# Substitutions in a nanobody against an iron-only hydrogenase system regulator

An arginine, long and positively charged, stands out among the small side chains of one helix in the target, an iron-only hydrogenase system regulator from Bacillota.

Target sequence: MVPVFAKSSQTFLVGMQVPHRADLAPEVQSIITRYGQDIMGRFGIPSPDKNRGLIVLLMQEAAAVGRLTAELQEVAEIEVKTVAFD

Starting nanobody: QLQLVETGGGLVKPGGSLRLSCVVSGFNINFKLMAWVRQAPGKELEWVSSIFEVVSQIYYEDSVKGRFTISTDNAKNTLYLQMSSLKPEDTAVYYCARVDPYTEEIEYWGQGTQVTVSS

In silico complex, binder last:
């Protein structure tokens, strides 16, 4: 009945800006670790903003992207954005 | 408290327009698979449209393509269905729903809003 949204050819970039705070880093890492099977690549860079870091994840499952980003957006002061390639 | 509240239904003549709204509290709609579904009297539940904003997916049932537009207002956490060129066969109770993208089952839905298209 409901159309299936998980398409085999989608590729996603999931970006997040994370404040450089000791109390947030373990929570963010814990969330990312739970989705390790769905993450094909990861890198992080410091941003020019000395209080933030940027993490980018490469993923291919829309449902996993949805769940991961929903958890991340509940963490205070984190900005989460996605880009989809079909 | 998780709530989905539909408004905007009513009586309209064929060819008319309505905009349905679903105000959501308890979660951020942009990170969830959201849908409009409808049920006409004596008929089975029918998918109308869905949106999964975070992964840039929008779907429409064939009979509403080109006439209905699903959208969101992030600032108000509100889902919309803009309906135009309405036909008598669009008469139904319309529900806003949150759907599990893995199981494709409705997790939550609202009370519904009645749309009646009649001359």
């Amino acid at each position: 009945m409901v159309p299936v949204f998980a398409k085999s050819s989608q590729t996603f970039l999931v970006g997040m800006q994370v404040p450089h705070r000791a109390d947030l880093a373990p929570e963010v890492q814990s969330i990312i670790t739970r989705y390790g099977q769905d993450i094909m690549g990861r890198f992080g860079i410091p941003s020019p903003d000395k209080n933030r870091g940027l993490i980018v994840l490469l993923m291919q499952e829309a449902a996993a992207v949805g769940r991961l980003t929903a958890e991340l957006q509940e963490v205070a002061e984190i900005e989460v954005k996605t880009v989809a390639f079909d | 408290q998780l709530q989905l509240v539909e408004t905007g239904g009513g009586l309209v003549k064929p060819g008319g327009s309505l905009r349905l709204s679903c105000v959501v509290s308890g979660f951020n709609i942009n990170f969830k698979l959201m849908a409009w579904v409808r049920q006409a009297p004596g008929k089975e539940l029918e998918w109308v449209s869905s949106i999964f904003e975070v992964v840039s997916q929008i779907y429409y049932e064939d009979s509403v393509k080109g006439r209905f537009t699903i959208s969101t207002d992030n600032a108000k956490n509100t889902l919309y269905l803009q309906m135009s060129s309405l036909k008598p066969e669009d008469t139904a109770v319309y529900y806003c729903a949150r759907v599990d993208p893995y199981t494709e089952e409705i997790e939550y839905w609202g009370q519904g809003t009645q749309v009646t298209v009649s001359s």

All structures and binding effects here are computed, not measured. Numbering is sequential along each chain. Each mutant is built on the parent sequence, the best nanobody so far, and compared with it.

Mutant 1. Pro101Asn changes CDR3, the third binding loop, in a starting design with no reliable placement or assignable contacts. The mutant ranks lower. It too is unplaced, so contacts cannot explain the result.

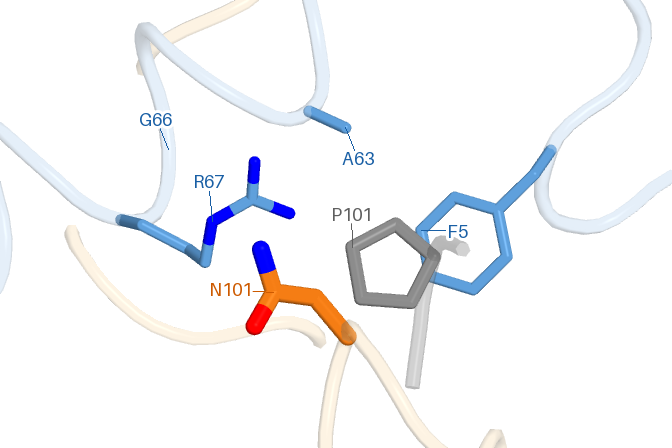
Pro101Asn near target Ala63 and Arg67, with the old side chain gray, the new one orange and target residues blue. Here and below, any dashes link polar atoms that lie close in one sampled model; the text counts only contacts that most of the models share.

Mutant 2. Val55Trp and Gln57Asn alter CDR2, whose contacts are still unknown. The predicted effect is negative. The binding geometry remains uncertain, and neither substitution can be blamed alone.

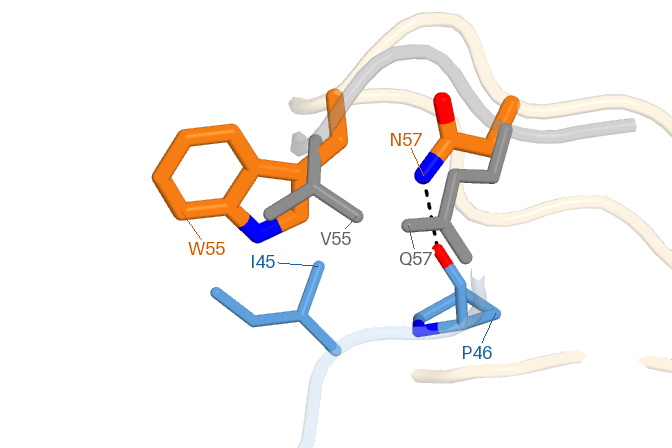
Val55Trp and Gln57Asn near target Ile45 and Pro46, with the old binder laid onto the new pose.

Mutant 3. Lys32His in CDR1 and Phe52Met in CDR2 also replace residues without known partners. This pair comes out ahead in the prediction and enters the parent sequence. The nanobody now has a credible position, with Met52 against target Phe5 and His32 grazing target Ala70. Either substitution could be responsible.

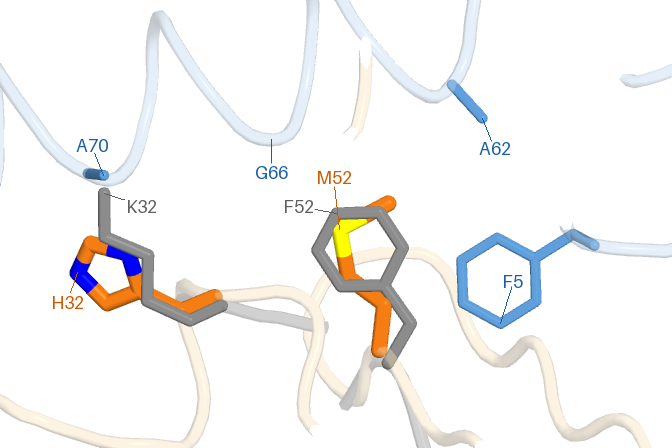
Phe52Met and Lys32His with target Phe5, Ala62, Gly66 and Ala70.

Mutant 4. Val55Tyr enlarges a residue that nestles against target Phe12, Ala62 and Val65 while its backbone hydrogen-bonds to Gln10. The modelled interaction gets much weaker. No reliable placement survives, suggesting that this hydrophobic patch lacks room for a phenol ring.

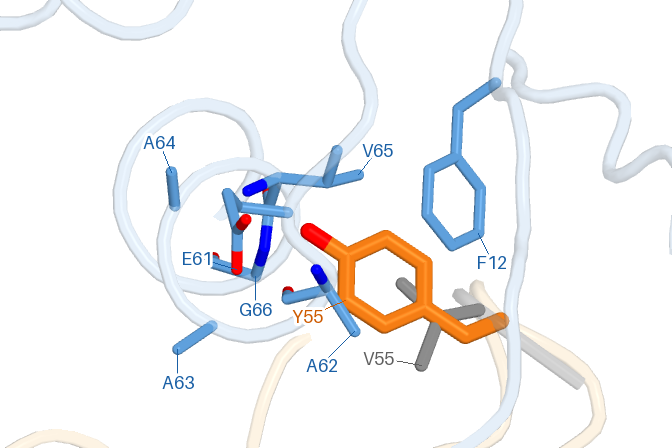
Val55Tyr laid onto the parent pose, among target Phe12, Ala62 and Val65.

Mutant 5. Phe31Arg replaces a CDR1 ring lying along target Thr69, Ala70 and Gln73. It comes out behind in the prediction. The pose becomes uncertain, perhaps because a flexible, charged chain covers this helix face poorly.

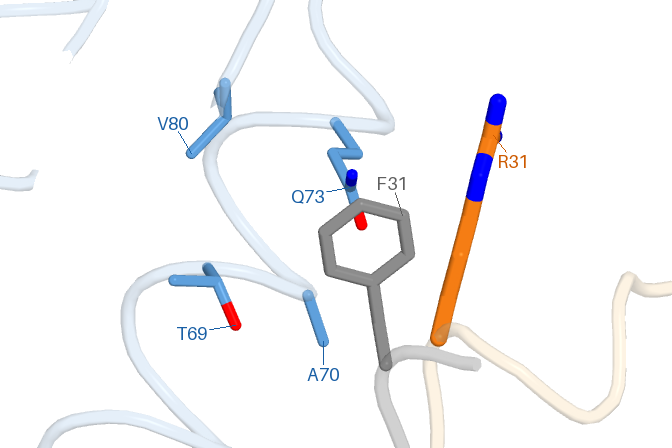
Phe31Arg beside target Thr69, Ala70 and Gln73.

Mutant 6. Phe31Tyr, Ser56Ile and Glu104Lys arrive together. Phe31 covers the helix, Ser56 has no steady partner, and Glu104 in CDR3 touches target Val4 and pairs backbones with Val2. The mutant ranks lower. Tyr31 adds a hydrogen bond to the target's Val80 backbone and Ile56 brushes Ala84, but Lys104 merely rests on Val2, and binder Tyr59 and Val99 lose contacts. The charge reversal may be the cost, though it is not isolated.

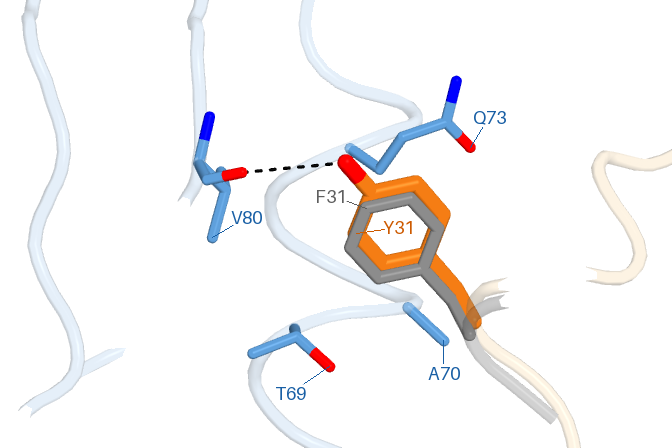
Phe31Tyr with target Thr69, Ala70, Gln73 and Val80.

Mutant 7. Asn28Glu, Phe31Tyr and Gln57Tyr span two loops. Asn28 skims target Gln73, Phe31 lies on the helix, and Gln57 touches target Phe5 and hydrogen-bonds to Gln10. The predicted effect is negative. The nanobody cannot be placed reliably, so loss of the glutamine's hydrogen bond is only a possible cause.

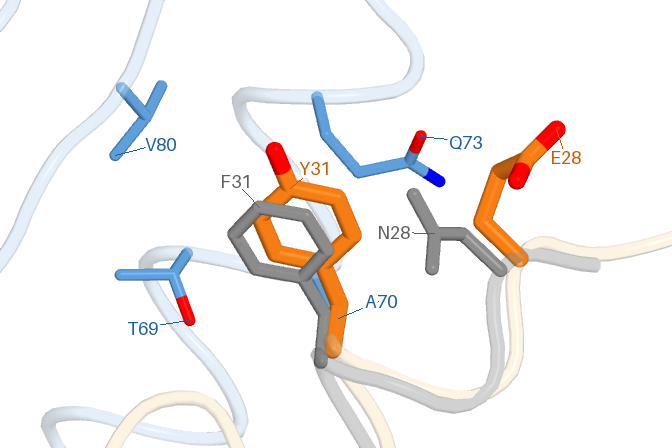
Phe31Tyr and Asn28Glu near target Thr69, Ala70 and Gln73.

Mutant 8. Ser50Asp, Tyr59Arg and Pro101Asp each introduce a charge. Ser50 makes no steady contact, Tyr59 leans on target Phe5 and Ala6, and Pro101 on target Ala63 and Arg67. The mutant falls far behind in the prediction. Its pose is unresolved, plausibly because charged groups replace largely nonpolar packing.

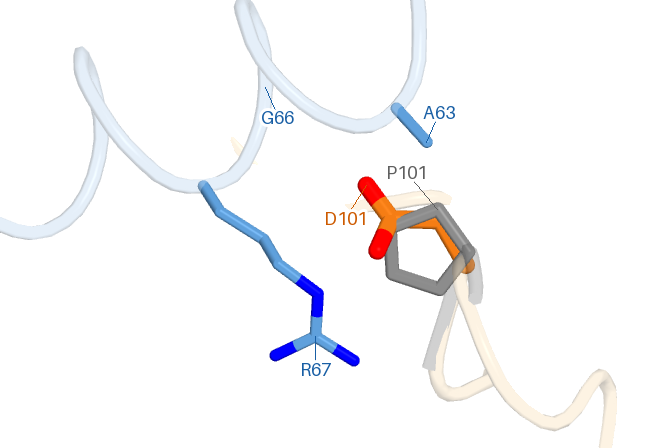
Pro101Asp beside target Ala63, Gly66 and Arg67.

Mutant 9. Asn30Phe, Phe31Tyr and Val99Leu change, respectively, a residue without a steady partner, the ring on the helix and a contact with target Val2. The modelled interaction gets stronger, and all three are carried forward. Tyr31 keeps the helix contacts, while Phe30 and Leu99 have no lasting partners. Binder Trp47, Tyr59 and Glu104 rearrange their contacts along the target's N-terminus, but nothing clearly explains the gain.

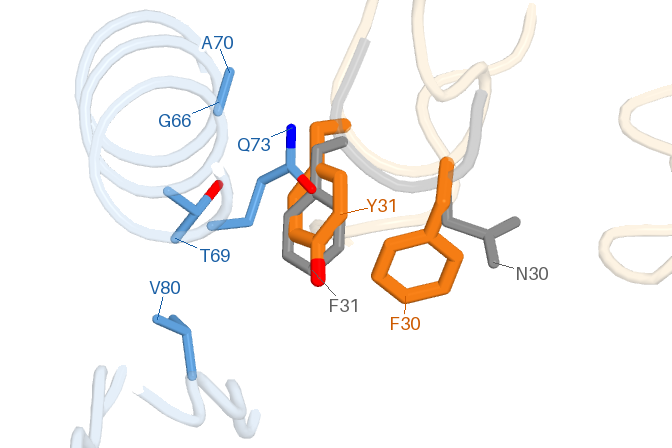
Phe31Tyr and Asn30Phe near target Thr69, Ala70 and Gln73.

Mutant 10. Gln57Asn, Pro101Ala and Glu104Asp all trim side chains. On the target, Gln57 meets Phe5 and Gln10, Pro101 meets Ala63 and Arg67, and Glu104 meets Pro3 and the Val4 backbone. The combination ranks lower. Asn57 retains only the Gln10 hydrogen bond, Ala101 retains only Ala63, and Asp104 settles against Val4 and Phe5. Binder Glu107 also loses its salt bridge to Arg67, so a looser hold on that arginine may contribute.

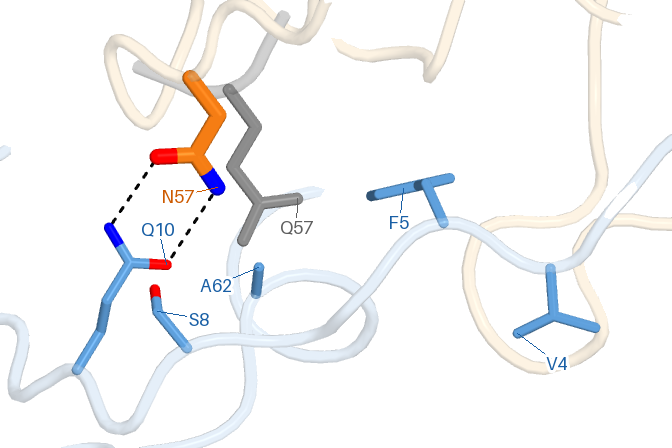
Gln57Asn with target Phe5 and Gln10.

Mutant 11. Pro101Met and Tyr102Ile replace CDR3 neighbours that both press against target Ala63 and Arg67. The predicted effect is strongly negative. Both new residues reach Arg67, and Met101 touches Gly66, but neither retains Ala63, and binder Glu107 loses its salt bridge. The original rings probably help shape the loop around the helix.

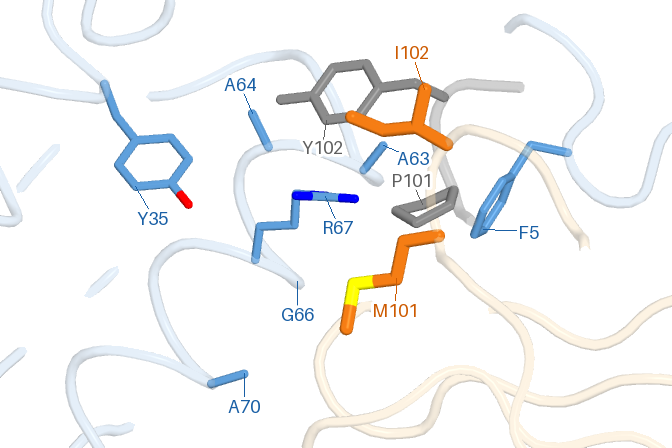
Pro101Met and Tyr102Ile near target Ala63, Gly66 and Arg67.

Mutant 12. Met52Arg and Pro101Met alter the residue on target Ala62 and the one on target Ala63 and Arg67. The mutant ranks far lower. No dependable pose emerges; a charge beside nonpolar residues and the loss of proline's rigidity are both plausible causes.

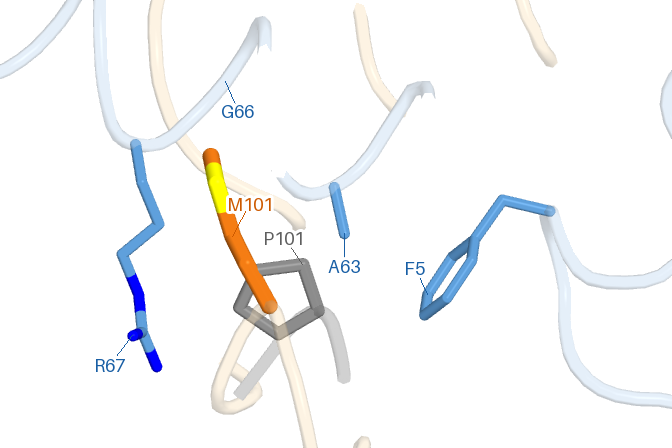
Pro101Met laid onto the parent pose, near target Ala63 and Arg67.

Mutant 13. His32Arg, Met52Leu and Glu104Asp involve all three loops. His32 grazes target Ala70, Met52 touches target Ala62, and Glu104 engages target Pro3 and Val4. The prediction is essentially unchanged, and the parent sequence stays. Arg32 forms a salt bridge with target Glu74 but approaches the target's positive Arg67, effects that may cancel. Leu52 shifts to target Phe5, while Asp104 preserves the glutamate's contacts.

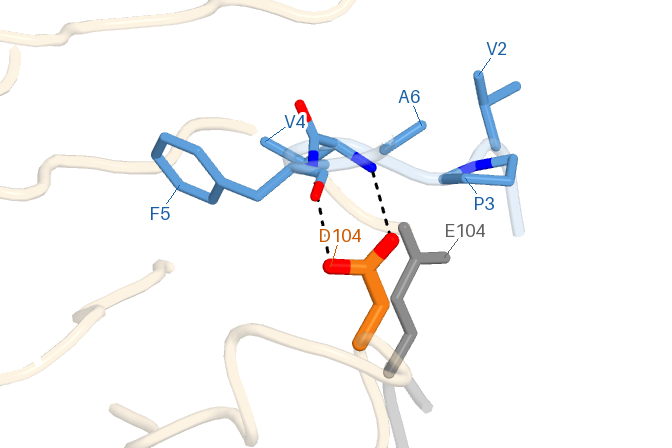
Glu104Asp beside target Pro3, Val4 and Phe5.

Mutant 14. Met52Phe restores the starting residue at the position facing target Ala62. The predicted effect is positive, and the substitution is kept. The ring covers both Ala62 and Gly66, although binder Gln57 loses touch with target Phe5. Glycine has no side chain, so it probably leaves a flat spot suited to a ring. This hints that His32 drove the gain in mutant 3, though the background differs.

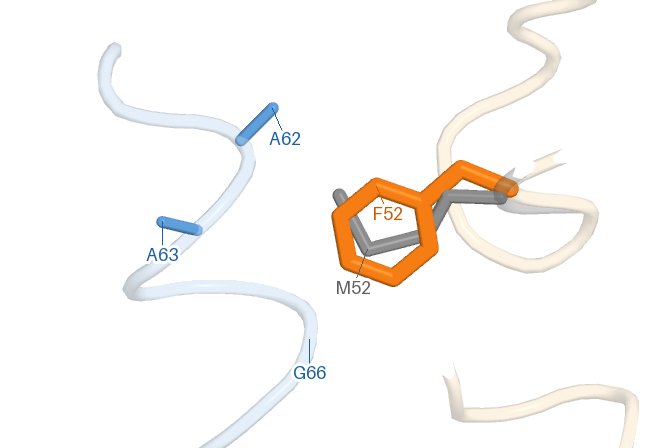
Met52Phe with target Ala62, Ala63 and Gly66.

Mutant 15. Tyr31Leu and Val55Trp replace the ring on target Thr69, Ala70 and Gln73 and the valine against target Phe12, Ala62 and Val65. The modelled interaction gets far weaker. Placement is again unreliable, as with tyrosine at 55, which suggests crowding there, although Leu31 may share the blame.

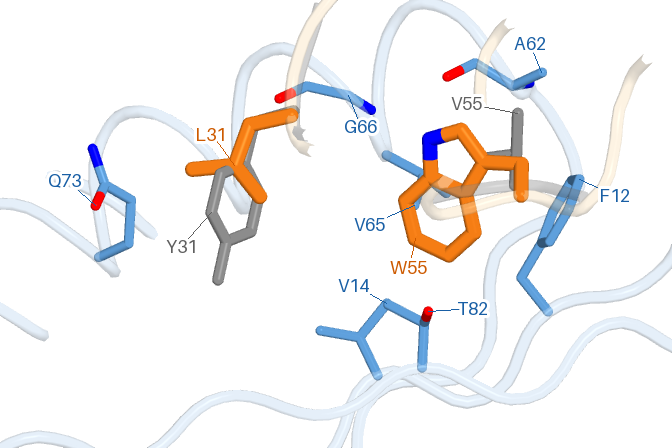
Val55Trp and Tyr31Leu laid onto the parent pose, near target Phe12, Val65 and Gln73.

Mutant 16. Leu33Tyr changes a CDR1 residue with no steady contact, and Ser56Ile a CDR2 residue that just reaches target Ala84. The mutant comes out ahead in the prediction and becomes the parent sequence. Tyr33 meets target Phe5, Ile56 rests on target Thr82, and binder Phe52 extends to Ala63. Added nonpolar contact probably helps, though the substitutions cannot be credited separately.

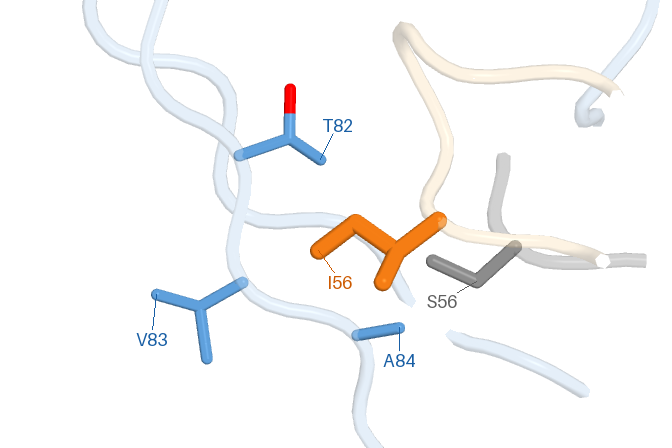
Ser56Ile beside target Thr82, Val83 and Ala84.

Mutant 16 is the best design overall, carrying Asn30Phe, Phe31Tyr, Lys32His, Leu33Tyr, Ser56Ile and Val99Leu. It ranks far higher than the start, with moderate confidence in its predicted interface.

Final nanobody: QLQLVETGGGLVKPGGSLRLSCVVSGFNIFYHYMAWVRQAPGKELEWVSSIFEVVIQIYYEDSVKGRFTISTDNAKNTLYLQMSSLKPEDTAVYYCARLDPYTEEIEYWGQGTQVTVSS

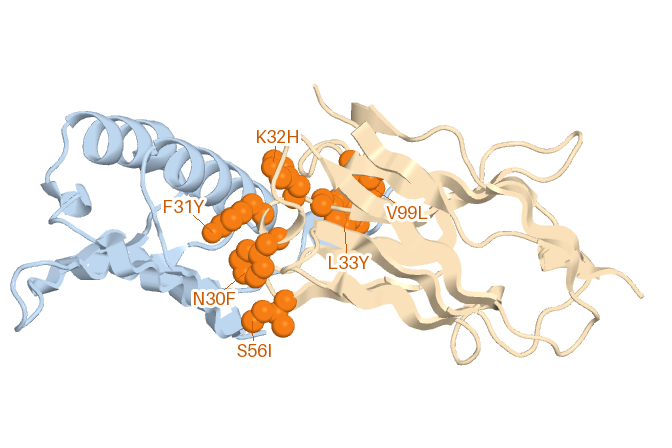
The final complex, with the target pale blue, the binder pale orange and side chains that differ from the start as orange spheres.

The predictions favor a binder that covers the target helix from Ala62 to Gln73 with rings: an aromatic residue at 31, phenylalanine at 52, and Pro101 and Tyr102 against target Ala63 and Arg67. The binder's acidic Asp100 and Glu107 form salt bridges with that arginine.

Beside the helix, they favor compact, branched side chains, with binder Val55 against target Phe12, Val54 against Val80 and Ile56 against Thr82. Binder Gln57 supplies a hydrogen bond to target Gln10, while binder Tyr33, Tyr59 and Glu104 gather around target Phe5. The predictions disfavor large rings at binder position 55, arginine at 31 and replacement of Pro101. Arginine at 52 or 59 also looks best avoided, although that evidence comes only from combined substitutions.